Mutating a minibinder against a DUF3303 domain protein

The starting design was an 84-residue, largely helical minibinder, and its target was a DUF3303 domain-containing protein from Rhodospirillales. The prediction could not place it reliably on the target, so none of its residues had contacts that could be trusted. None of these binders was made or assayed, and all structures and outcomes were computed.

Target sequence: MKNYIATHSFFSEKLKADCFEAIGSMSEGEIASSMTGERAICQMTWHDGGIGMEMVCWWKAESPDAIIDQLGDMNSFFTTESKELDQTIDFNAMRG

Starting design: SRSVAELLRNLLGRPPNYRSEEMRRDAAEVKEEFRRELAEGKLSPEEAEEALRQFAFYVNRGNPSDPELRAIAAEVRRAVEEVQ

Predicted structure:
């Protein structure tokens, strides 16, 4: 699997609100399962609590298409741009 | 004449292996129809929301990293914000 940074851009305030409501109705286990598949596994999601119109995710995935497939119904809330990054520097590991 | 809903239904019924040029042309047509129907008051809030959901699916299935498709999506977002 490769590392990707995926940026999700909401189309409207209403779709953003619907997305956060859908996520908020799920248990932590349901959220984790929905973001975990054979071909794509979300590692982290960063967002600003709904203030802006973007969320950023780190994925380990086979391809951008695998990320889109794993997102399923979430694809109706936002567009997704994925960029492959093949090098990693873990500064927390360096700090010890 | 066609509606934004009919355009999107037809596009989503096609295989998702479009070349970027074809996708750009089709997305631009959707954008223009979206703008026109919003300006004419022909889209209810519910219809506009459904069209945005379908357009998101369309862009995501195709080539969402293409700069021109991203620009078209941004124009659609702006048009929706102007009427909300």
């Amino acid at each position: 699997m490769k590392n990707y940074i995926a940026t999700h851009s909401f189309f409207s305030e209403k779709l953003k609100a619907d997305c956060f409501e859908a996520i908020g109705s799920m248990s932590e286990g349901e959220i984790a399962s929905s973001m975990t598949g054979e071909r794509a596994i979300c590692q982290m999601t960063w967002h600003d609590g709904g203030i802006g119109m973007e969320m950023v995710c780190w994925w380990k995935a086979e391809s951008p298409d695998a990320i889109i497939d794993q997102l399923g119904d979430m694809n109706s809330f936002f567009t997704t741009e994925s960029k492959e990054l093949d090098q990693t520097i873990d500064f927390n590991a360096m700090r010890g | 004449s066609r509606s934004v809903a009919e355009l999107l239904r037809n596009l989503l019924g096609r295989p998702p292996n479009y070349r970027s040029e074809e996708m750009r042309r089709d997305a631009a047509e959707v954008k223009e129809e979206f703008r026109r129907e919003l300006a004419e008051g022909k889209l209810s809030p519910e219809e506009a929301e459904e069209a945005l959901r379908q357009f998101a699916f369309y862009v995501n299935r195709g080539n969402p990293s293409d700069p021109e498709l991203r620009a078209i999506a941004a124009e659609v977002r702006r048009a929706v914000e102007e009427v909300q």

Each candidate was built from the working design, the best one up to that point, and compared with it. Mutations always refer to the binder.

1. E49->T + F57->V removed a negative charge and an aromatic ring from helix 3, where neither had a dependable target partner. The candidate ranked lower and was set aside. Its placement was still uncertain, so no contact could explain the result.

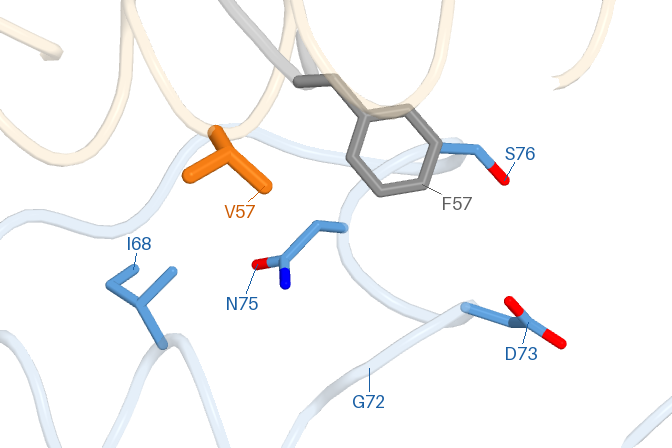
F57->V near target I68, G72, N75 and S76, with the old side chain in gray, the new one in orange and target residues in blue. Here and below, any dashes link polar atoms that lie close in one sampled model; the text follows the consensus of the predictions, so the two can differ.

2. F55->R + S65->R put positive charges in helix 3 and the loop after it, at positions with no established contacts. The pair was predicted to be deleterious, and no definite binding mode emerged. Trading phenylalanine for arginine can cost a helical protein internal packing, but neither mutation was isolated here.

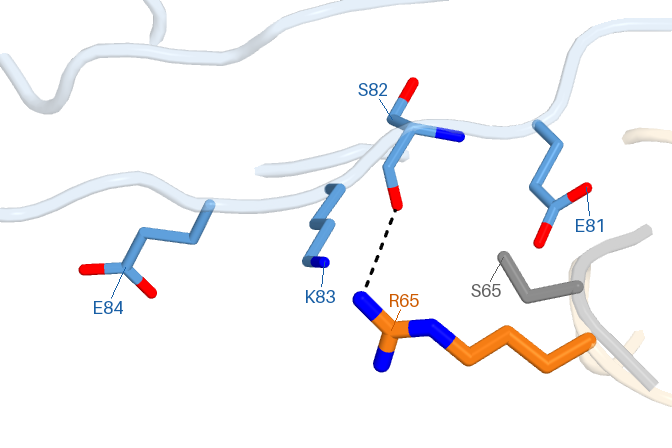
S65->R with target E81, S82, K83 and E84.

3. A56->L enlarged a small helix 3 side chain whose target neighbors were unknown. This candidate came out behind in the prediction. Leucine suits a helix and offers more nonpolar surface than alanine, yet by itself it did not settle the binder on the target.

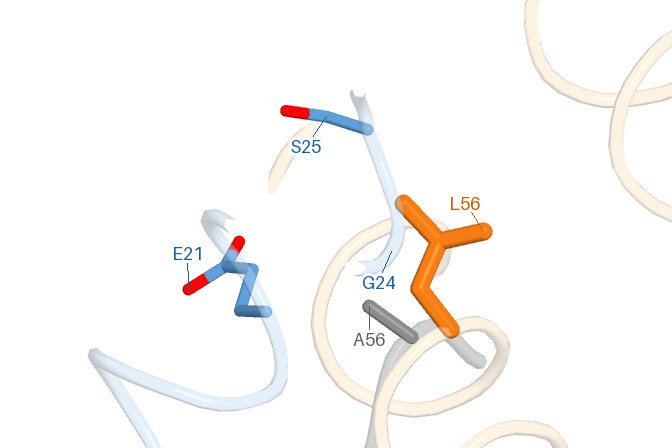
A56->L with target E21, G24 and S25, the old binder overlaid on the new pose.

4. A56->P + F57->H changed adjacent helix 3 residues, neither with a reliable contact. The combination was computed to be unfavorable, and the docking remained doubtful. Proline lacks the backbone hydrogen that a helix uses for hydrogen bonding, which may have contributed, although its effect could not be separated from that of the histidine.

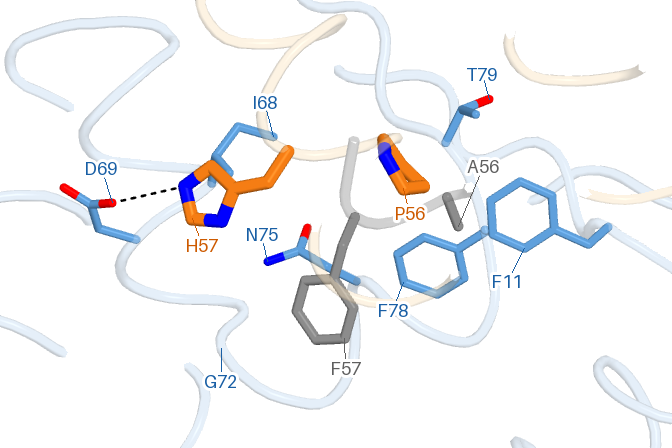
A56->P + F57->H with target residues including F11, I68, N75 and F78.

5. R53->I + S65->D took a positive charge from helix 3 and added a negative one to the loop. Neither original residue had a known partner. The more acidic binder ranked below the working design, with no trustworthy interface to show whether charge was the cause.

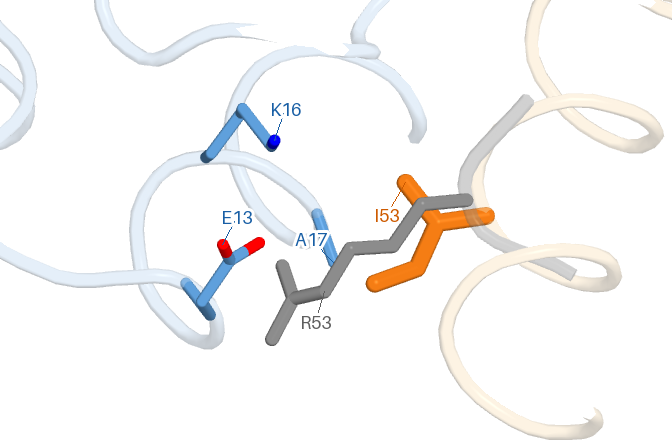
R53->I with target E13, K16 and A17, the old binder overlaid on the new pose.

6. S65->Q replaced the loop serine, which had no assignable contact, with a longer neutral polar residue. The mutation was predicted to be deleterious. Glutamine can reach farther to make hydrogen bonds, but the binder's position stayed unresolved and offered no explanation.

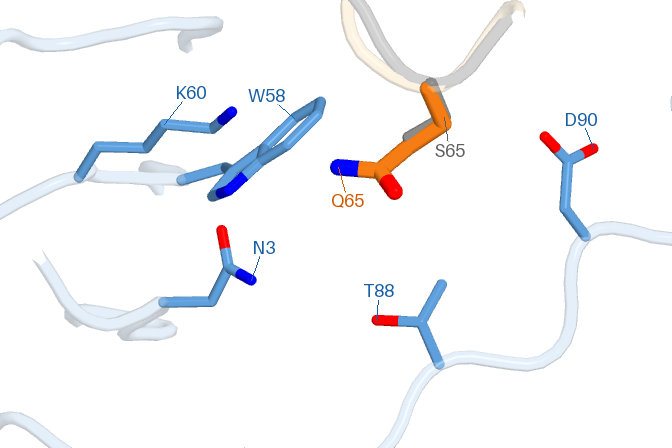
S65->Q with target N3, W58, K60, T88 and D90, the old binder overlaid on the new pose.

7. F55->Y + Q84->R added a hydroxyl to a helix 3 ring and a positive charge to the last residue of the chain. Neither site had a secure place against the target. The working design stayed ahead in the prediction, and the new side chains found no dependable partners either.

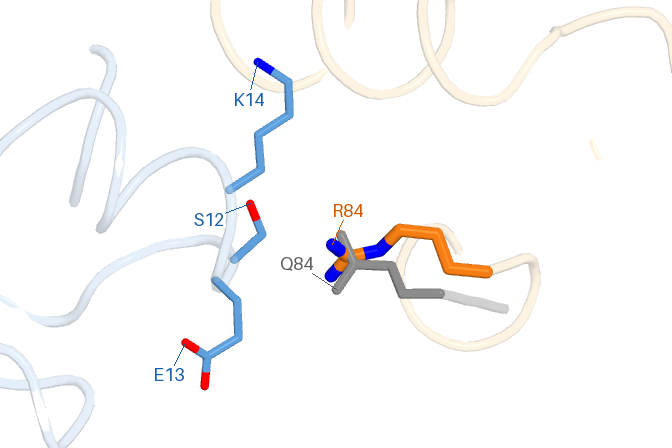
Q84->R with target S12, E13 and K14.

8. N60->M + R70->D exchanged a helix 3 amide for a flexible nonpolar side chain and reversed a charge in helix 4. Contacts for the old residues were undetermined. The candidate ranked lower, again without a credible pose from which to judge either mutation.

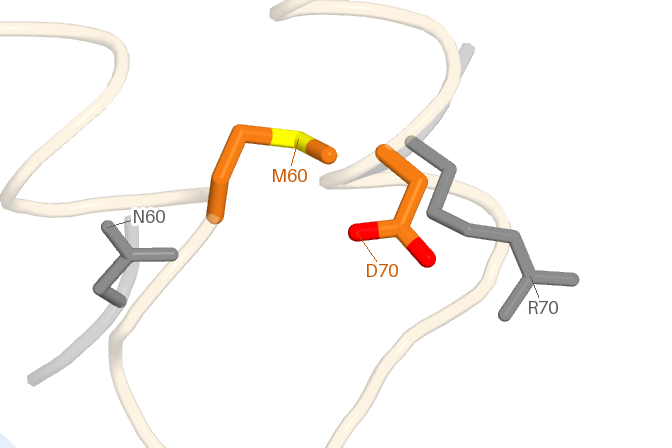
N60->M + R70->D, the old binder overlaid on the new pose, with no target residue near enough to draw.

9. N60->L + A73->G put leucine in helix 3 and glycine in helix 4, at sites without known target contacts. The prediction was unfavorable and the placement uncertain. Glycine tends to loosen helices, and leucine cannot form the side-chain hydrogen bonds of asparagine, so either could have played a part.

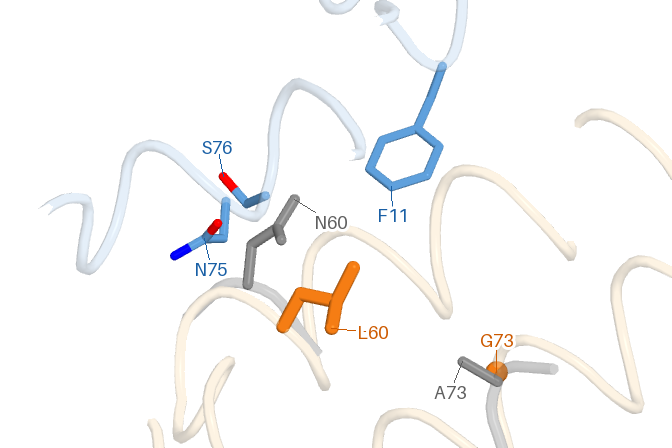
N60->L + A73->G with target F11, N75 and S76, the old binder overlaid on the new pose.

10. V59->A + P64->D shortened a helix 3 side chain and replaced a rigid loop residue with an acid. Neither old residue could be assigned a partner. This pair came out behind, with no clearer binding mode. Looser internal packing or a more mobile loop were possible reasons.

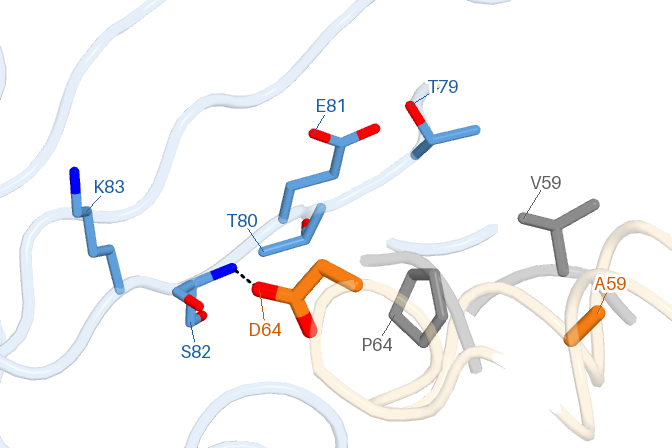
V59->A + P64->D with target T79, T80, E81, S82 and K83.

11. S65->H + Q84->A introduced an imidazole ring into the loop and trimmed the terminal residue, both at sites with undefined contacts. The candidate was predicted to bind more weakly. The model still could not locate it with confidence, and the cause went unexplained.

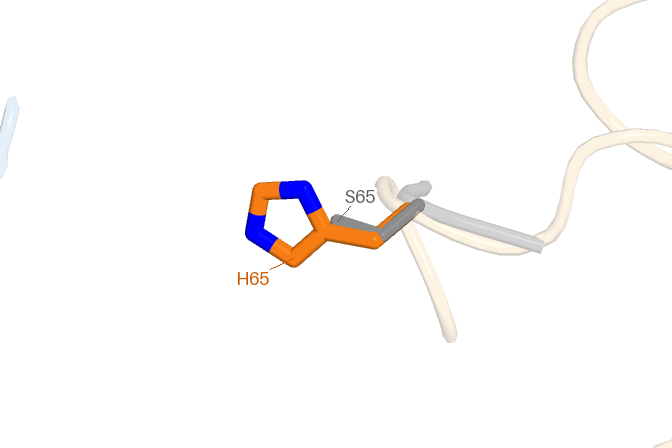
S65->H, the old binder overlaid on the new pose, with no target residue near enough to draw.

12. R77->K swapped one long, positive side chain for another in helix 4, where the arginine had no established partner. It ranked lower. The mutation largely preserved the chemistry of the position, and the binder still lacked a well-defined site.

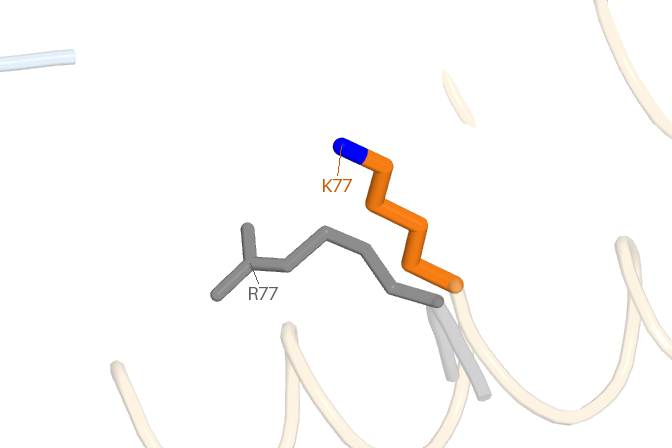
R77->K, the old binder overlaid on the new pose, with no target residue near enough to draw.

13. A56->G + R77->K combined that lysine with removal of the methyl group at position 56. Neither original residue had a reliable contact. The pair was computed to be unfavorable, and its pose was uncertain. Since the lysine had also ranked lower alone, the glycine could not be singled out.

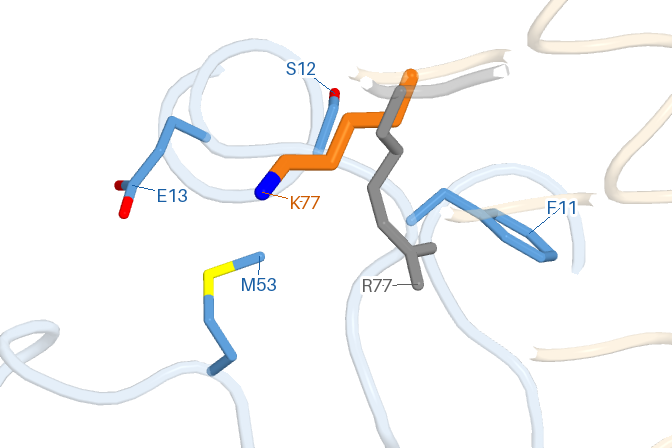
R77->K with target F11, S12, E13 and M53, the old binder overlaid on the new pose.

14. A56->L + R77->V placed nonpolar side chains in helices 3 and 4, where the alanine and arginine had no dependable contacts. The candidate ranked higher and became the working design. The binder now had a credible pose, with L56 against target F11 and S76, and V77 against target F11 and L15. The two side chains plausibly formed a nonpolar patch around the F11 ring, which a charged residue at 77 would have suited poorly. Leucine alone had ranked lower in candidate 3, so the gain required the valine, but whether valine alone would have sufficed was not tested.

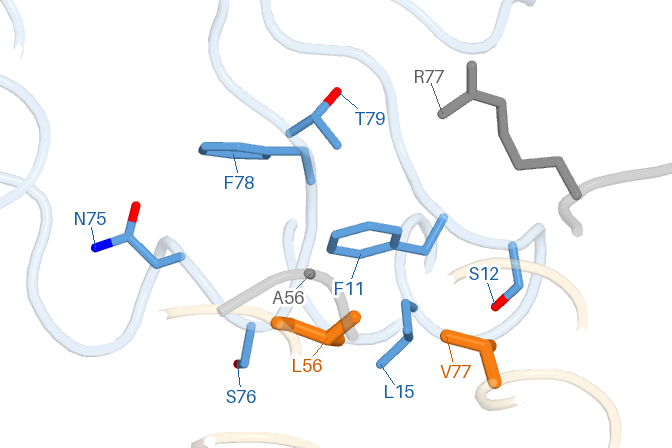
A56->L + R77->V with target residues including F11, L15, S76 and F78.

15. S65->D put an acid in the loop, where the serine lay against E81 on a target strand. The mutation was predicted to be neutral and was not kept. D65 preserved the contact but brought its negative charge close to that of target E81. Any repulsion was apparently small or offset, perhaps because a loop can adjust.

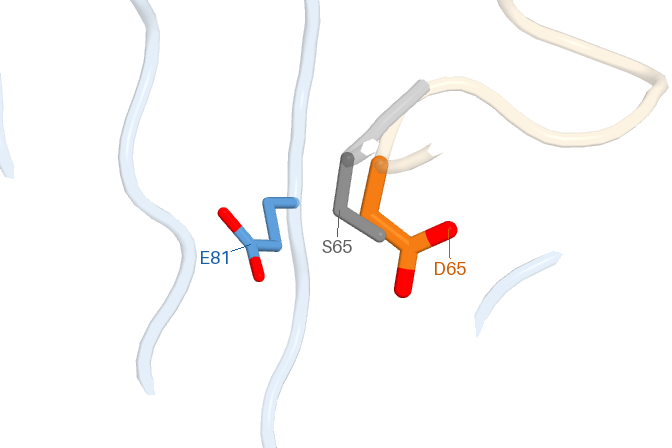
S65->D beside target E81.

16. F57->V + S65->Q shrank a helix 3 residue that had rested on target I68 and N75, and lengthened the loop residue touching target E81. The candidate came out far ahead in the prediction, and both mutations entered the working design. V57 sat against target N75 and S76, no longer reaching I68, while Q65 remained against target E81. Elsewhere, binder R53 gained contact with target F77, and binder E49 came near the like-charged target D18. Binder N60 lost a hydrogen bond to the backbone of target T80, and V77 lost contact with target F11. These shifts suggested that the binder had reseated, possibly because the smaller valine let helix 3 fit better, although neither mutation could be credited alone. Both had appeared in lower-ranking versions of the starting design (candidates 1 and 6), so their value may have depended on each other or on L56 and V77.

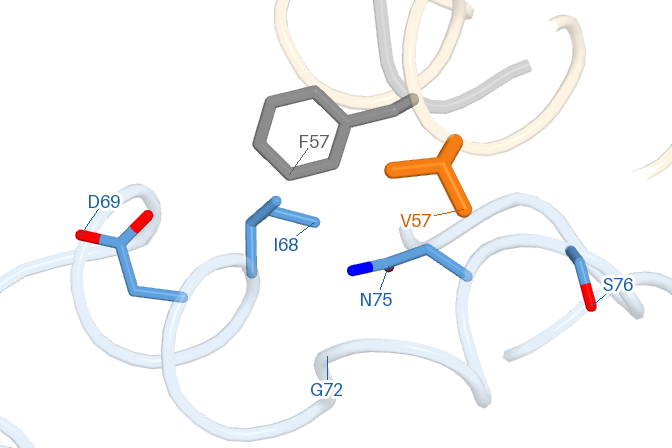
F57->V with target I68, D69, G72, N75 and S76.

17. E49->K reversed the charge of a helix 3 residue that formed a salt bridge with target K14 while lying near target D18. The ranking was essentially unchanged, and E49 stayed. K49 formed a salt bridge with D18 but sat near the positive K14. With opposite charges side by side on the target, either residue met both attraction and repulsion, which probably explained the tie. Binder R53 also gained a salt bridge with target D73 and lost contact with target F77.

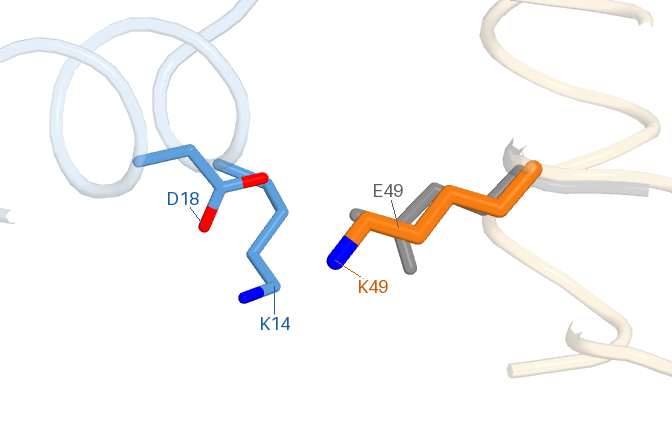
E49->K with target K14 and D18.

18. R2->S removed a long, charged side chain from the loop at the binder's N-terminus, where it had made no persistent target contact. The mutation was predicted to be beneficial and was carried forward. The serine had no persistent contact either, while binder P64 shifted from target T79 to target E81. The effect was presumably indirect, and the contacts did not account for it.

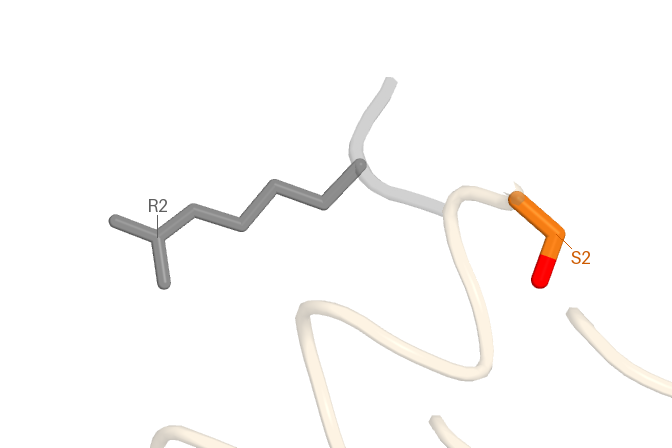
R2->S, the old binder overlaid on the new pose, with no target residue near enough to draw.

Candidate 18 was the best design overall, carrying R2->S + A56->L + F57->V + S65->Q + R77->V. It ranked far higher than the starting design, and its interface was predicted with confidence.

Final design: SSSVAELLRNLLGRPPNYRSEEMRRDAAEVKEEFRRELAEGKLSPEEAEEALRQFLVYVNRGNPQDPELRAIAAEVVRAVEEVQ

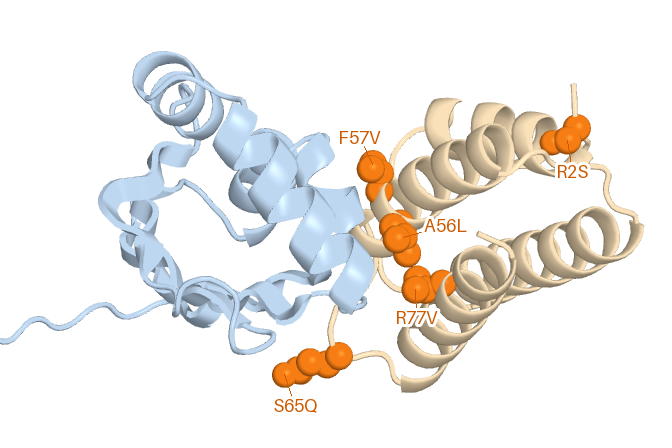
The whole final complex, with the target in pale blue, the binder in pale orange and side chains that differ from the start as orange spheres.

The predictions favored a binder that laid helices 3 and 4 across the target surface around F11, L15 and N75 to F78, with nonpolar side chains at the center. Leucine at 56 met target F11 and S76, valine at 77 met target L15, and a compact valine at 57 met target N75 and S76. The evidence supported these residues in combination: positions 56 and 77 were gained together, as were 57 and 65.

Polar residues completed the modelled interface, although most were never varied in a reliable pose. Binder N60 hydrogen-bonded to the backbone of target N75 and F78, a role that calls for a polar side chain such as an amide. Binder R53 paired with target D18 and lay against target S76 and F77, using both its positive charge and its length. Target E81 formed a salt bridge with binder R70 and touched binder P64 and the neutral Q65. The binder's own E81 hydrogen-bonded to target S12 and rested against target K14. Position 49, facing target K14 and D18, tolerated either charge.

The predictions argued against keeping a long, positive side chain at 77, or a bulky ring at 57 together with serine at 65. Proline or glycine at 56 and nonpolar residues at 60 appeared only in lower-ranking pairs with uncertain poses, so they warrant a weaker caution. An acid at 65 brought no predicted gain, and serine was preferred to arginine at position 2 for reasons the interface did not reveal.